Mutations in a minibinder against excinuclease ABC subunit B

The target is excinuclease ABC subunit B from Roseobacteraceae.

Target sequence: MRTLIALLLAALASSATAWEATTTPICTLTHETDTAHIRLTYDPTKPLYTLAITRKGAAWPDDPWFAIRFVGPRELTISTDKHALSDNGQTLNVADSGFSNVLDGLQFNAMALAGTQSDGEAIDLEGAAPEVQTFRDCTSAQIS

Starting binder sequence: QFRDWYYENFTKEDRRAALGMNPSTLLKKLLQEGSLEEIKAFFILYKKLRKEGRDKLSEEELFEEFKKFIQ

Folding the sequences together gives this model.
Amino acid sequence: MRTLIALLLAALASSATAWEATTTPICTLTHETDTAHIRLTYDPTKPLYTLAITRKGAAWPDDPWFAIRFVGPRELTISTDKHALSDNGQTLNVADSGFSNVLDGLQFNAMALAGTQSDGEAIDLEGAAPEVQTFRDCTSAQIS
Amino acid sequence: QFRDWYYENFTKEDRRAALGMNPSTLLKKLLQEGSLEEIKAFFILYKKLRKEGRDKLSEEELFEEFKKFIQ
């Protein structure tokens, strides 16, 4: 008489999740790395694109520039001094009326470094391309 | 093409080992300023070091291995 209770404990894998586009209530694109959560939105009522990068560990330094370098094959660097910090410095925010360069960078490259002058988040872009396209399709349906 | 080469040559585990919780200062610098060839060289070297059980080098030791590797 053997009683085997097999409790399948789902291993808590690393916090990394796939890129995911959703279309309600607004166009949204999310990703989670081991160190950060990334959220893009388009709100057609404003209209406005936003990018938010929330670090899980150390806060963003209060540096004068934020930049994203997208690495191969369609290399692109985007920079701004219009970024803002929130959530006690954990979240870096950028807003703009157009994000075509950001979306091209995410869709057509292998990796990115998103950072300020003194610190950054390295991001693997595997799986981003189809979800970026879904996000773009959503934004296009809402832009007349 | 760099992206195809990258996905074909490195598993998710290989990539996460390099880019994960504490990416090396060298890798961050290469991503910020390095050439694609230097970035490729880093991933090749780092995978080799992991296979040899040498993935816990100091930043200085890693930089010296990288310099030797790209000569």
């Amino acid at each position: 008489m053997r009683t085997l209770i097999a409790l399948l404990l789902a291993a808590l894998a690393s916090s990394a999740t796939a890129w995911e586009a959703t279309t309600t209530p607004i166009c949204t694109l999310t990703h989670e790395t081991d160190t950060a959560h990334i959220r893009l939105t388009y709100d057609p009522t404003k209209p406005l694109y936003t990018l938010a990068i929330t670090r899980k560990g150390a806060a963003w330094p209060d540096d004068p520039w934020f930049a994203i370098r997208f690495v191969g094959p369609r290399e692109l660097t985007i920079s701004t001094d219009k970024h803002a910090l929130s959530d006690n410095g954990q979240t870096l925010n950028v807003a703009d009326s157009g994000f075509s360069n950001v979306l091209d960078g995410l869709q057509f490259n292998a990796m990115a470094l998103a950072g300020t002058q003194s610190d950054g988040e390295a991001i693997d872009l595997e799986g981003a391309a189809p979800e970026v396209q879904t996000f773009r399709d959503c934004t296009s349906a809402q832009i007349s | 093409q760099f992206r195809d080469w990258y996905y074909e040559n490195f598993t998710k585990e290989d990539r996460r080992a390099a880019l994960g919780m504490n990416p090396s200062t060298l890798l961050k610098k290469l991503l910020q300023e390095g050439s694609l060839e230097e970035i490729k060289a880093f991933f090749i070297l780092y995978k080799k070091l992991r296979k040899e059980g040498r993935d816990k080098l100091s930043e200085e030791e890693l930089f010296e291995e990288f310099k030797k590797f790209i000569q």

Every structure and binding outcome described here is predicted by computation, not measured.

1. The first design makes the mutation R15L in the starting binder, which serves as the parent until a better design replaces it. Arg15, in helix 2, forms salt bridges with the target's Asp124 and Glu126. Predicted binding is far weaker, and the binder can no longer be placed reliably on the target. Leucine cannot pair with either carboxylate, so the loss of the salt bridges is the likely cause.

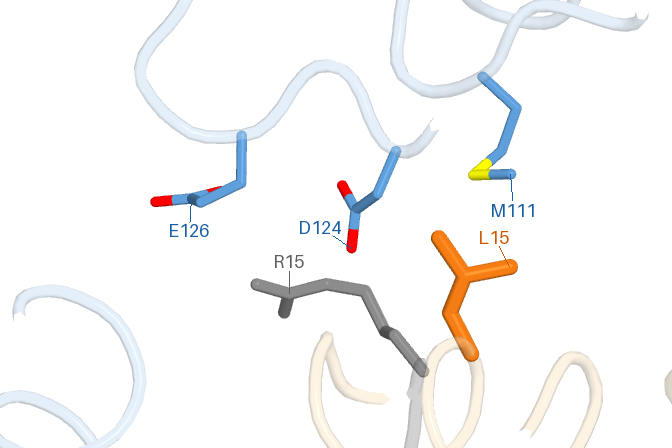
R15L is shown near target Met111, Asp124 and Glu126, with the old side chain in gray, the new one in orange and the target's residues in blue. Here and below, any dashes link polar atoms that lie close in one sampled model; only those that persist from model to model count as bonds in the text.

2. M21K changes the loop after binder helix 2, where Met21 grazes the target's Asp34 and Thr35. The mutation is predicted to be strongly deleterious in this parent. No well-defined complex emerges, and the faint contacts of the methionine do not explain so large an effect.

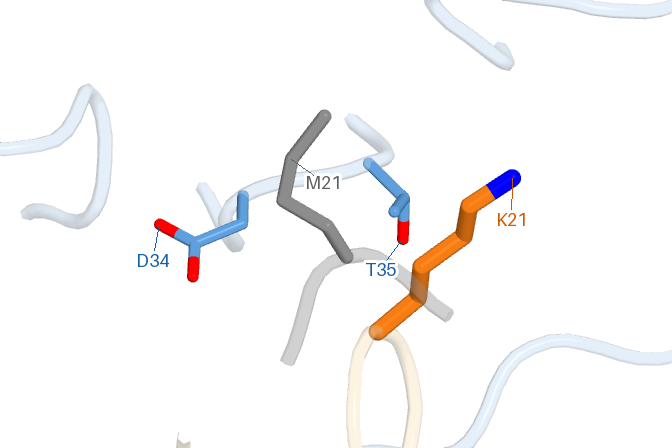
M21K is overlaid on the parent's pose, beside target Asp34 and Thr35.

3. Q1D+Y7H+Q32M alters three binder positions. The N-terminal Gln1 lightly touches target Pro73, Tyr7 in helix 1 lies against target Glu126 and hydrogen-bonds to its backbone, and Gln32 in helix 3 rests on target Leu113 while its backbone bonds to target Arg69. The combination is predicted to improve binding and becomes the parent. Asp1 sits more firmly on Pro73, His7 only brushes Glu126, and Met32 contacts Leu113 and target Ala67 without the bond to Arg69. Binder Lys28 also comes near the like charge of target Arg55. Methionine plausibly suits the nonpolar patch better than glutamine, but the gain cannot be assigned to any one mutation.

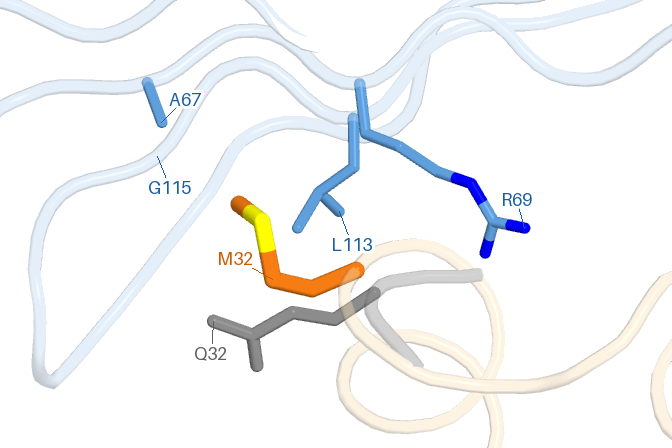
Q32M is shown with target Ala67, Arg69, Leu113 and Gly115.

4. M21K is now made in the new parent, where Met21 lies against target Asp34. Predicted binding is stronger, and the mutation is carried forward. Lys21 keeps the contact with Asp34, while binder Lys28 loses a hydrogen bond to the backbone of target Gly120. These contacts do not account for the contrast with design 2, which shows how much a mutation's predicted effect can depend on the surrounding sequence.

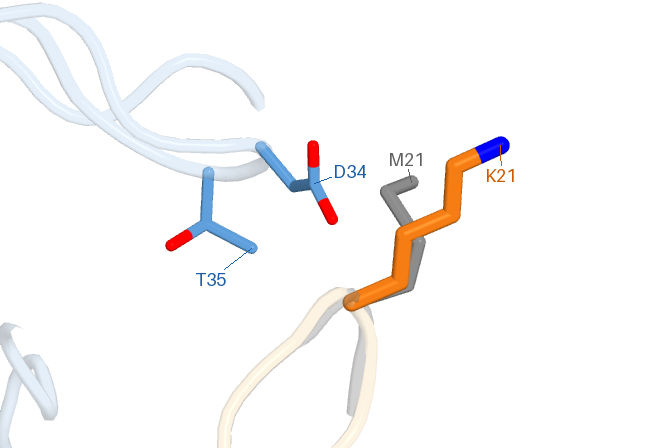
M21K is shown beside target Asp34 and Thr35.

5. L27F enlarges a residue of binder helix 3 that has no consistent contact with the target. It is predicted to impair binding severely. Phe27 just reaches target Met111, and binder Leu19 gains a contact with target Ala122. Neither change explains the loss, although the ring may disturb the packing of the binder's own helices.

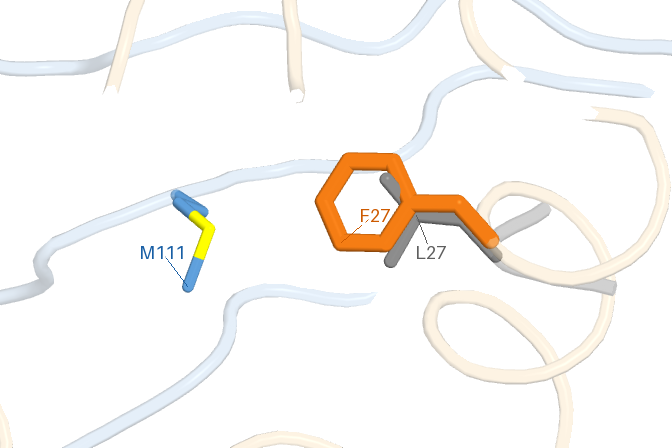
L27F is shown with target Met111.

6. D1W+R16Y+L30F introduces three aromatic side chains. In the parent, Asp1 rests on target Pro73, Arg16 in helix 2 forms a salt bridge with target Asp34, and the backbone of Leu30 in helix 3 hydrogen-bonds to target Arg69. Predicted binding is greatly reduced, with no dependable arrangement of the two proteins. The lost charge pair and the added bulk could both contribute, but their effects cannot be separated.

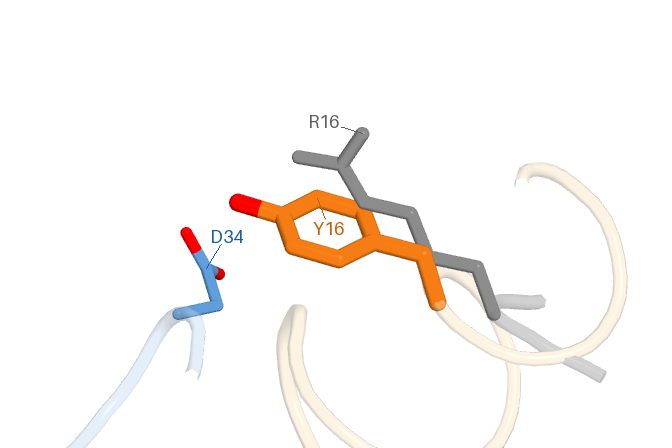
R16Y is shown with target Asp34.

7. L31Q places a polar amide in binder helix 3. Leu31 lies against the target's Met111 and Leu113, and its backbone hydrogen-bonds to target Arg69. The mutation is predicted to be highly deleterious. Gln31 keeps the backbone bond and the Leu113 contact but loses Met111. Binder Lys28 and Met32 both leave Leu113, while Met32 picks up target Trp65 and binder Leu19 picks up target Ala122. Glutamine is probably too polar for this hydrophobic patch, and the disturbance appears to spread along the helix.

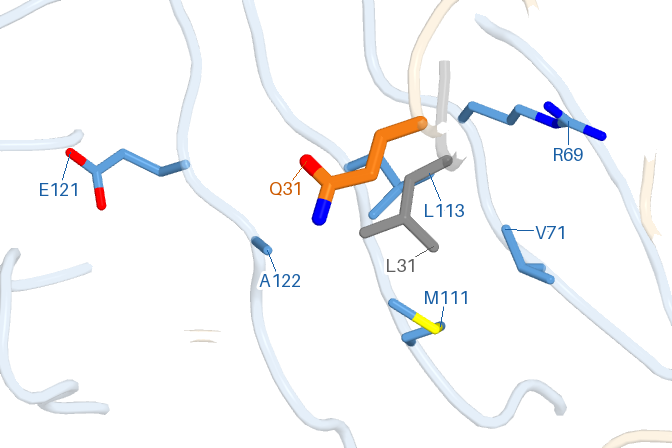
L31Q is shown among target residues including Arg69, Val71, Met111 and Leu113.

8. K21E reverses the charge of the binder loop residue that touches target Asp34. Predicted binding is essentially unchanged, and the parent keeps Lys21. Glu21 makes the same contact. Since either charge serves about equally well, attraction to Asp34 is unlikely to explain the gain in design 4.

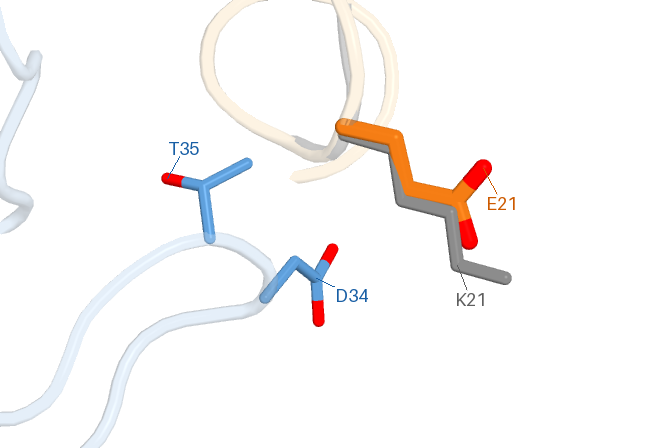
K21E is shown beside target Asp34 and Thr35.

9. L31F puts an aromatic ring in place of the binder leucine that contacts target Met111 and Leu113. Predicted binding is much weaker. Phe31 retains both contacts and the backbone bond to target Arg69, but binder Lys28 loses its contact with Leu113, and binder Leu19 gains one with target Ala122. Taken with L31Q, this suggests that the site needs the size and shape of leucine as well as its hydrophobicity.

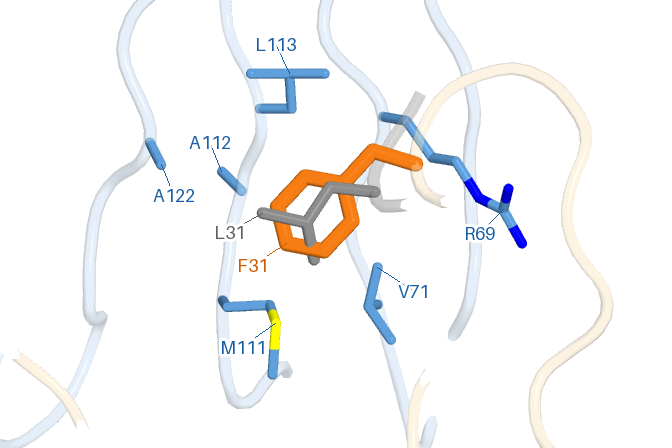
L31F is shown among target residues including Arg69, Met111, Leu113 and Ala122.

10. R16K exchanges one basic residue for another in binder helix 2, where Arg16 pairs with target Asp34. The exchange is predicted to be neutral and is not adopted. Lys16 forms the same salt bridge, so an amino group appears able to stand in for the guanidinium group here.

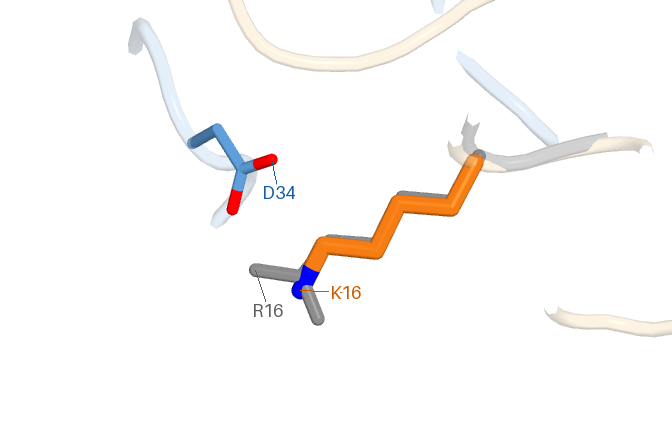
R16K is shown with target Asp34.

11. L36Q lies in binder helix 4, where Leu36 makes only glancing contact with target Val71, Gly72 and Glu75. Predicted binding stays about the same, so the parent is retained. Gln36 hydrogen-bonds to Glu75 and to the backbone of Gly72. These bonds may do little more than replace bonds to water, as often happens at the rim of an interface.

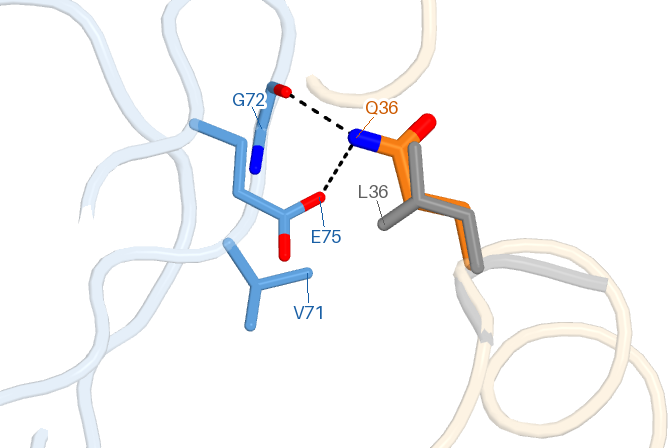
L36Q is shown with target Val71, Gly72 and Glu75.

12. L19M substitutes a longer, unbranched side chain in binder helix 2, where Leu19 rests against target Asp124. The mutation is predicted to be beneficial, and this design becomes the parent. Met19 still touches Asp124 and also reaches the target's Met111, Ala122 and Ile123. Its flexibility probably lets it lie along the target's strands and cover nonpolar surface that leucine covers less well.

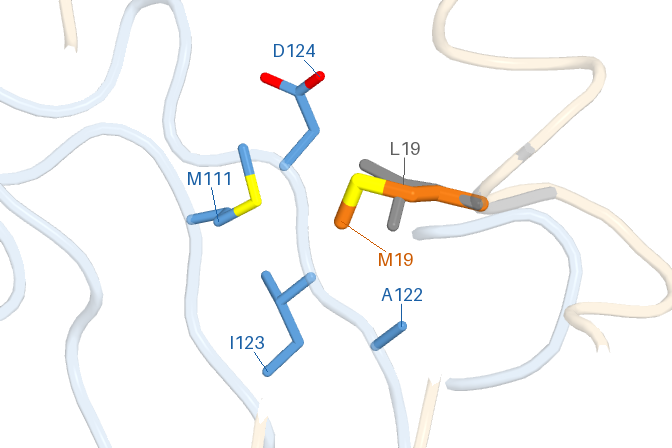
L19M is shown with target Met111, Ala122, Ile123 and Asp124.

13. G20N adds a side chain in the loop after binder helix 2, where Gly20 scarcely meets target Asp34 and Thr35. Predicted binding is reduced. Asn20 settles against Asp34, but binder Tyr6 loses its contact with target Ala110. The loop may rely on the small size or backbone freedom of glycine, so that a larger residue shifts the binder elsewhere.

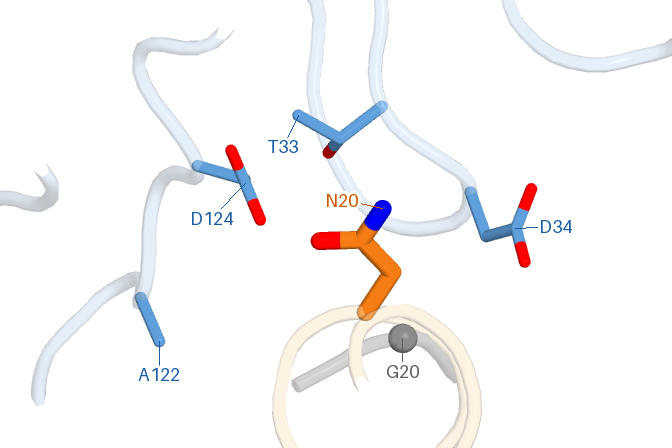
G20N is shown with target Thr33, Asp34, Ala122 and Asp124.

14. R15E reverses the charge of the binder arginine that bridges target Asp124 and Glu126. It is predicted to impair binding greatly, and the model finds no convincing bound position. Glutamate would be repelled by both acids. Because uncharged leucine also fares badly in design 1, losing the salt bridges is probably damaging even without that repulsion.

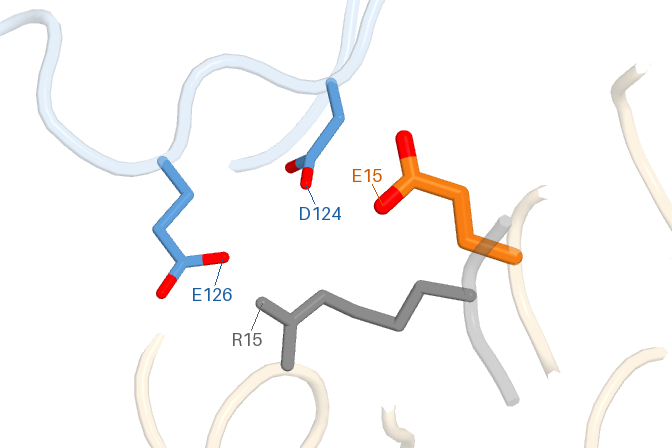
R15E is shown with target Asp124 and Glu126.

15. H7K+M32L+I44D changes binder helices 1, 3 and 4. His7 now lies against target Glu126 and Met32 against target Leu113, whereas Ile44 has no lasting contact with the target. Together the mutations are predicted to be deleterious. Lys7 fails to hold Glu126 despite its opposite charge, Leu32 keeps Leu113, Asp44 stays off the target, and binder Tyr6 gains packing against target Asp124. The lost contact at position 7, the altered shape at 32 or a destabilizing charge at 44 could each be responsible.

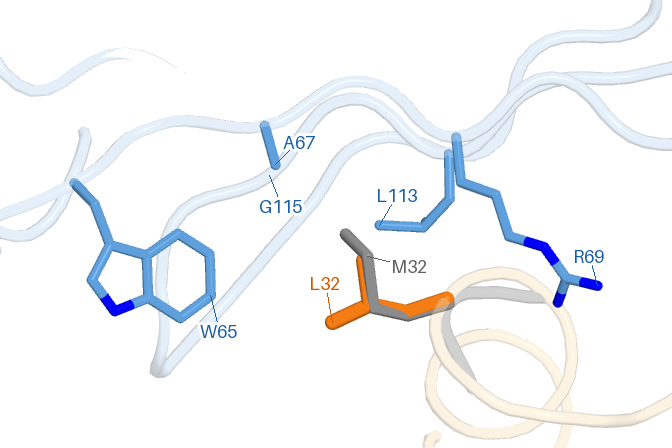
M32L is shown with target Trp65, Ala67, Arg69, Leu113 and Gly115.

16. L31F is made in the parent that carries Met19. Leu31 still contacts target Met111 and Leu113 and bonds through its backbone to target Arg69. Predicted binding is again far weaker. As in design 9, Phe31 preserves these contacts while binder Lys28 comes away from Leu113. The same result in two parents supports the inference that the ring is too bulky for helix 3 to seat well.

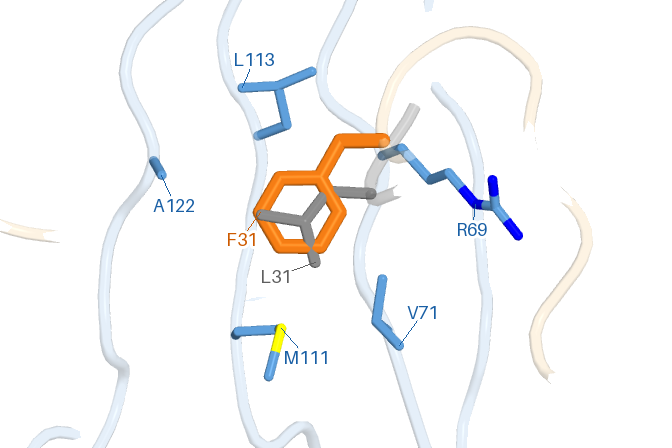
L31F is shown with target Arg69, Val71, Met111, Leu113 and Ala122.

17. R15W+L31F+L36E spans binder helices 2, 3 and 4. Arg15 pairs with target Asp124 and Glu126, Leu31 covers target Met111 and Leu113, and Leu36 leans on target Glu75. Predicted binding is sharply reduced, and no trustworthy complex is obtained. This agrees with the earlier results at positions 15 and 31, and Glu36 may also repel Glu75, but the share of each mutation is unknown.

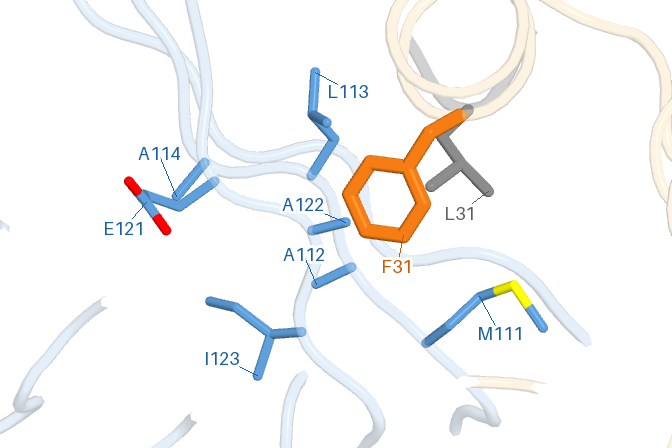
L31F is overlaid on the parent's pose, near target residues including Met111, Leu113, Ala122 and Ile123.

The best design overall is design 12, which differs from the starting binder by Q1D+Y7H+L19M+M21K+Q32M. Its predicted binding is far stronger than that of the start, and its interface is modelled with confidence.

Final binder sequence: DFRDWYHENFTKEDRRAAMGKNPSTLLKKLLMEGSLEEIKAFFILYKKLRKEGRDKLSEEELFEEFKKFIQ

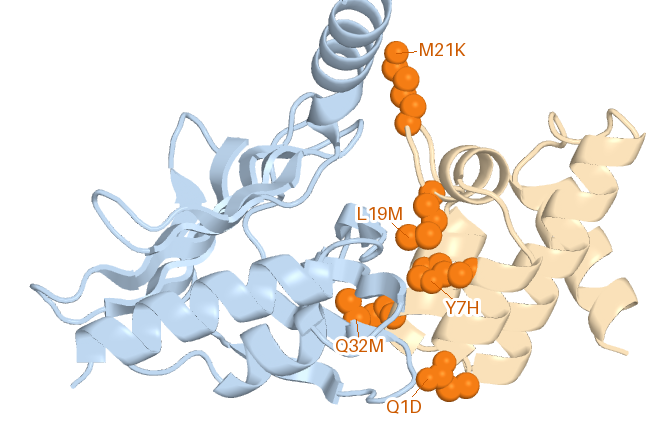
The final complex is shown with the target in pale blue, the binder in pale orange and the side chains that differ from the start as orange spheres.

The predictions favor a binder that covers the hydrophobic strand surface around target Met111 and Leu113 with well-fitted nonpolar side chains. Leucine is strongly preferred to glutamine or phenylalanine at binder position 31, and methionine is preferred to leucine at 19. Binder Met32 also suits this surface, although it is favored only as part of a combination. Binder Phe2, Tyr6 and Phe43 gather around target Met111, and binder Ile39 meets target Val71, but these positions are never varied, so their importance is inferred from the structure alone.

Around this patch, the predictions favor basic side chains facing several of the target's acids. The clearest case is binder Arg15, paired with target Asp124 and Glu126. Either arginine or lysine serves at position 16, opposite target Asp34. In the modelled complex, binder Lys28 also pairs with target Asp119, binder Arg3 bonds to the backbone of target Gln107, and the backbone of binder Leu30, Leu31 and Gly34 holds target Arg69. There is more latitude at binder position 36, which accepts glutamine, and at 21, which accepts either charge once Q1D+Y7H+Q32M is present.

The predictions disfavor removing the positive charge at binder position 15, placing a polar or aromatic residue at 31, and enlarging Leu27 or Gly20, even though these last two have little contact with the target.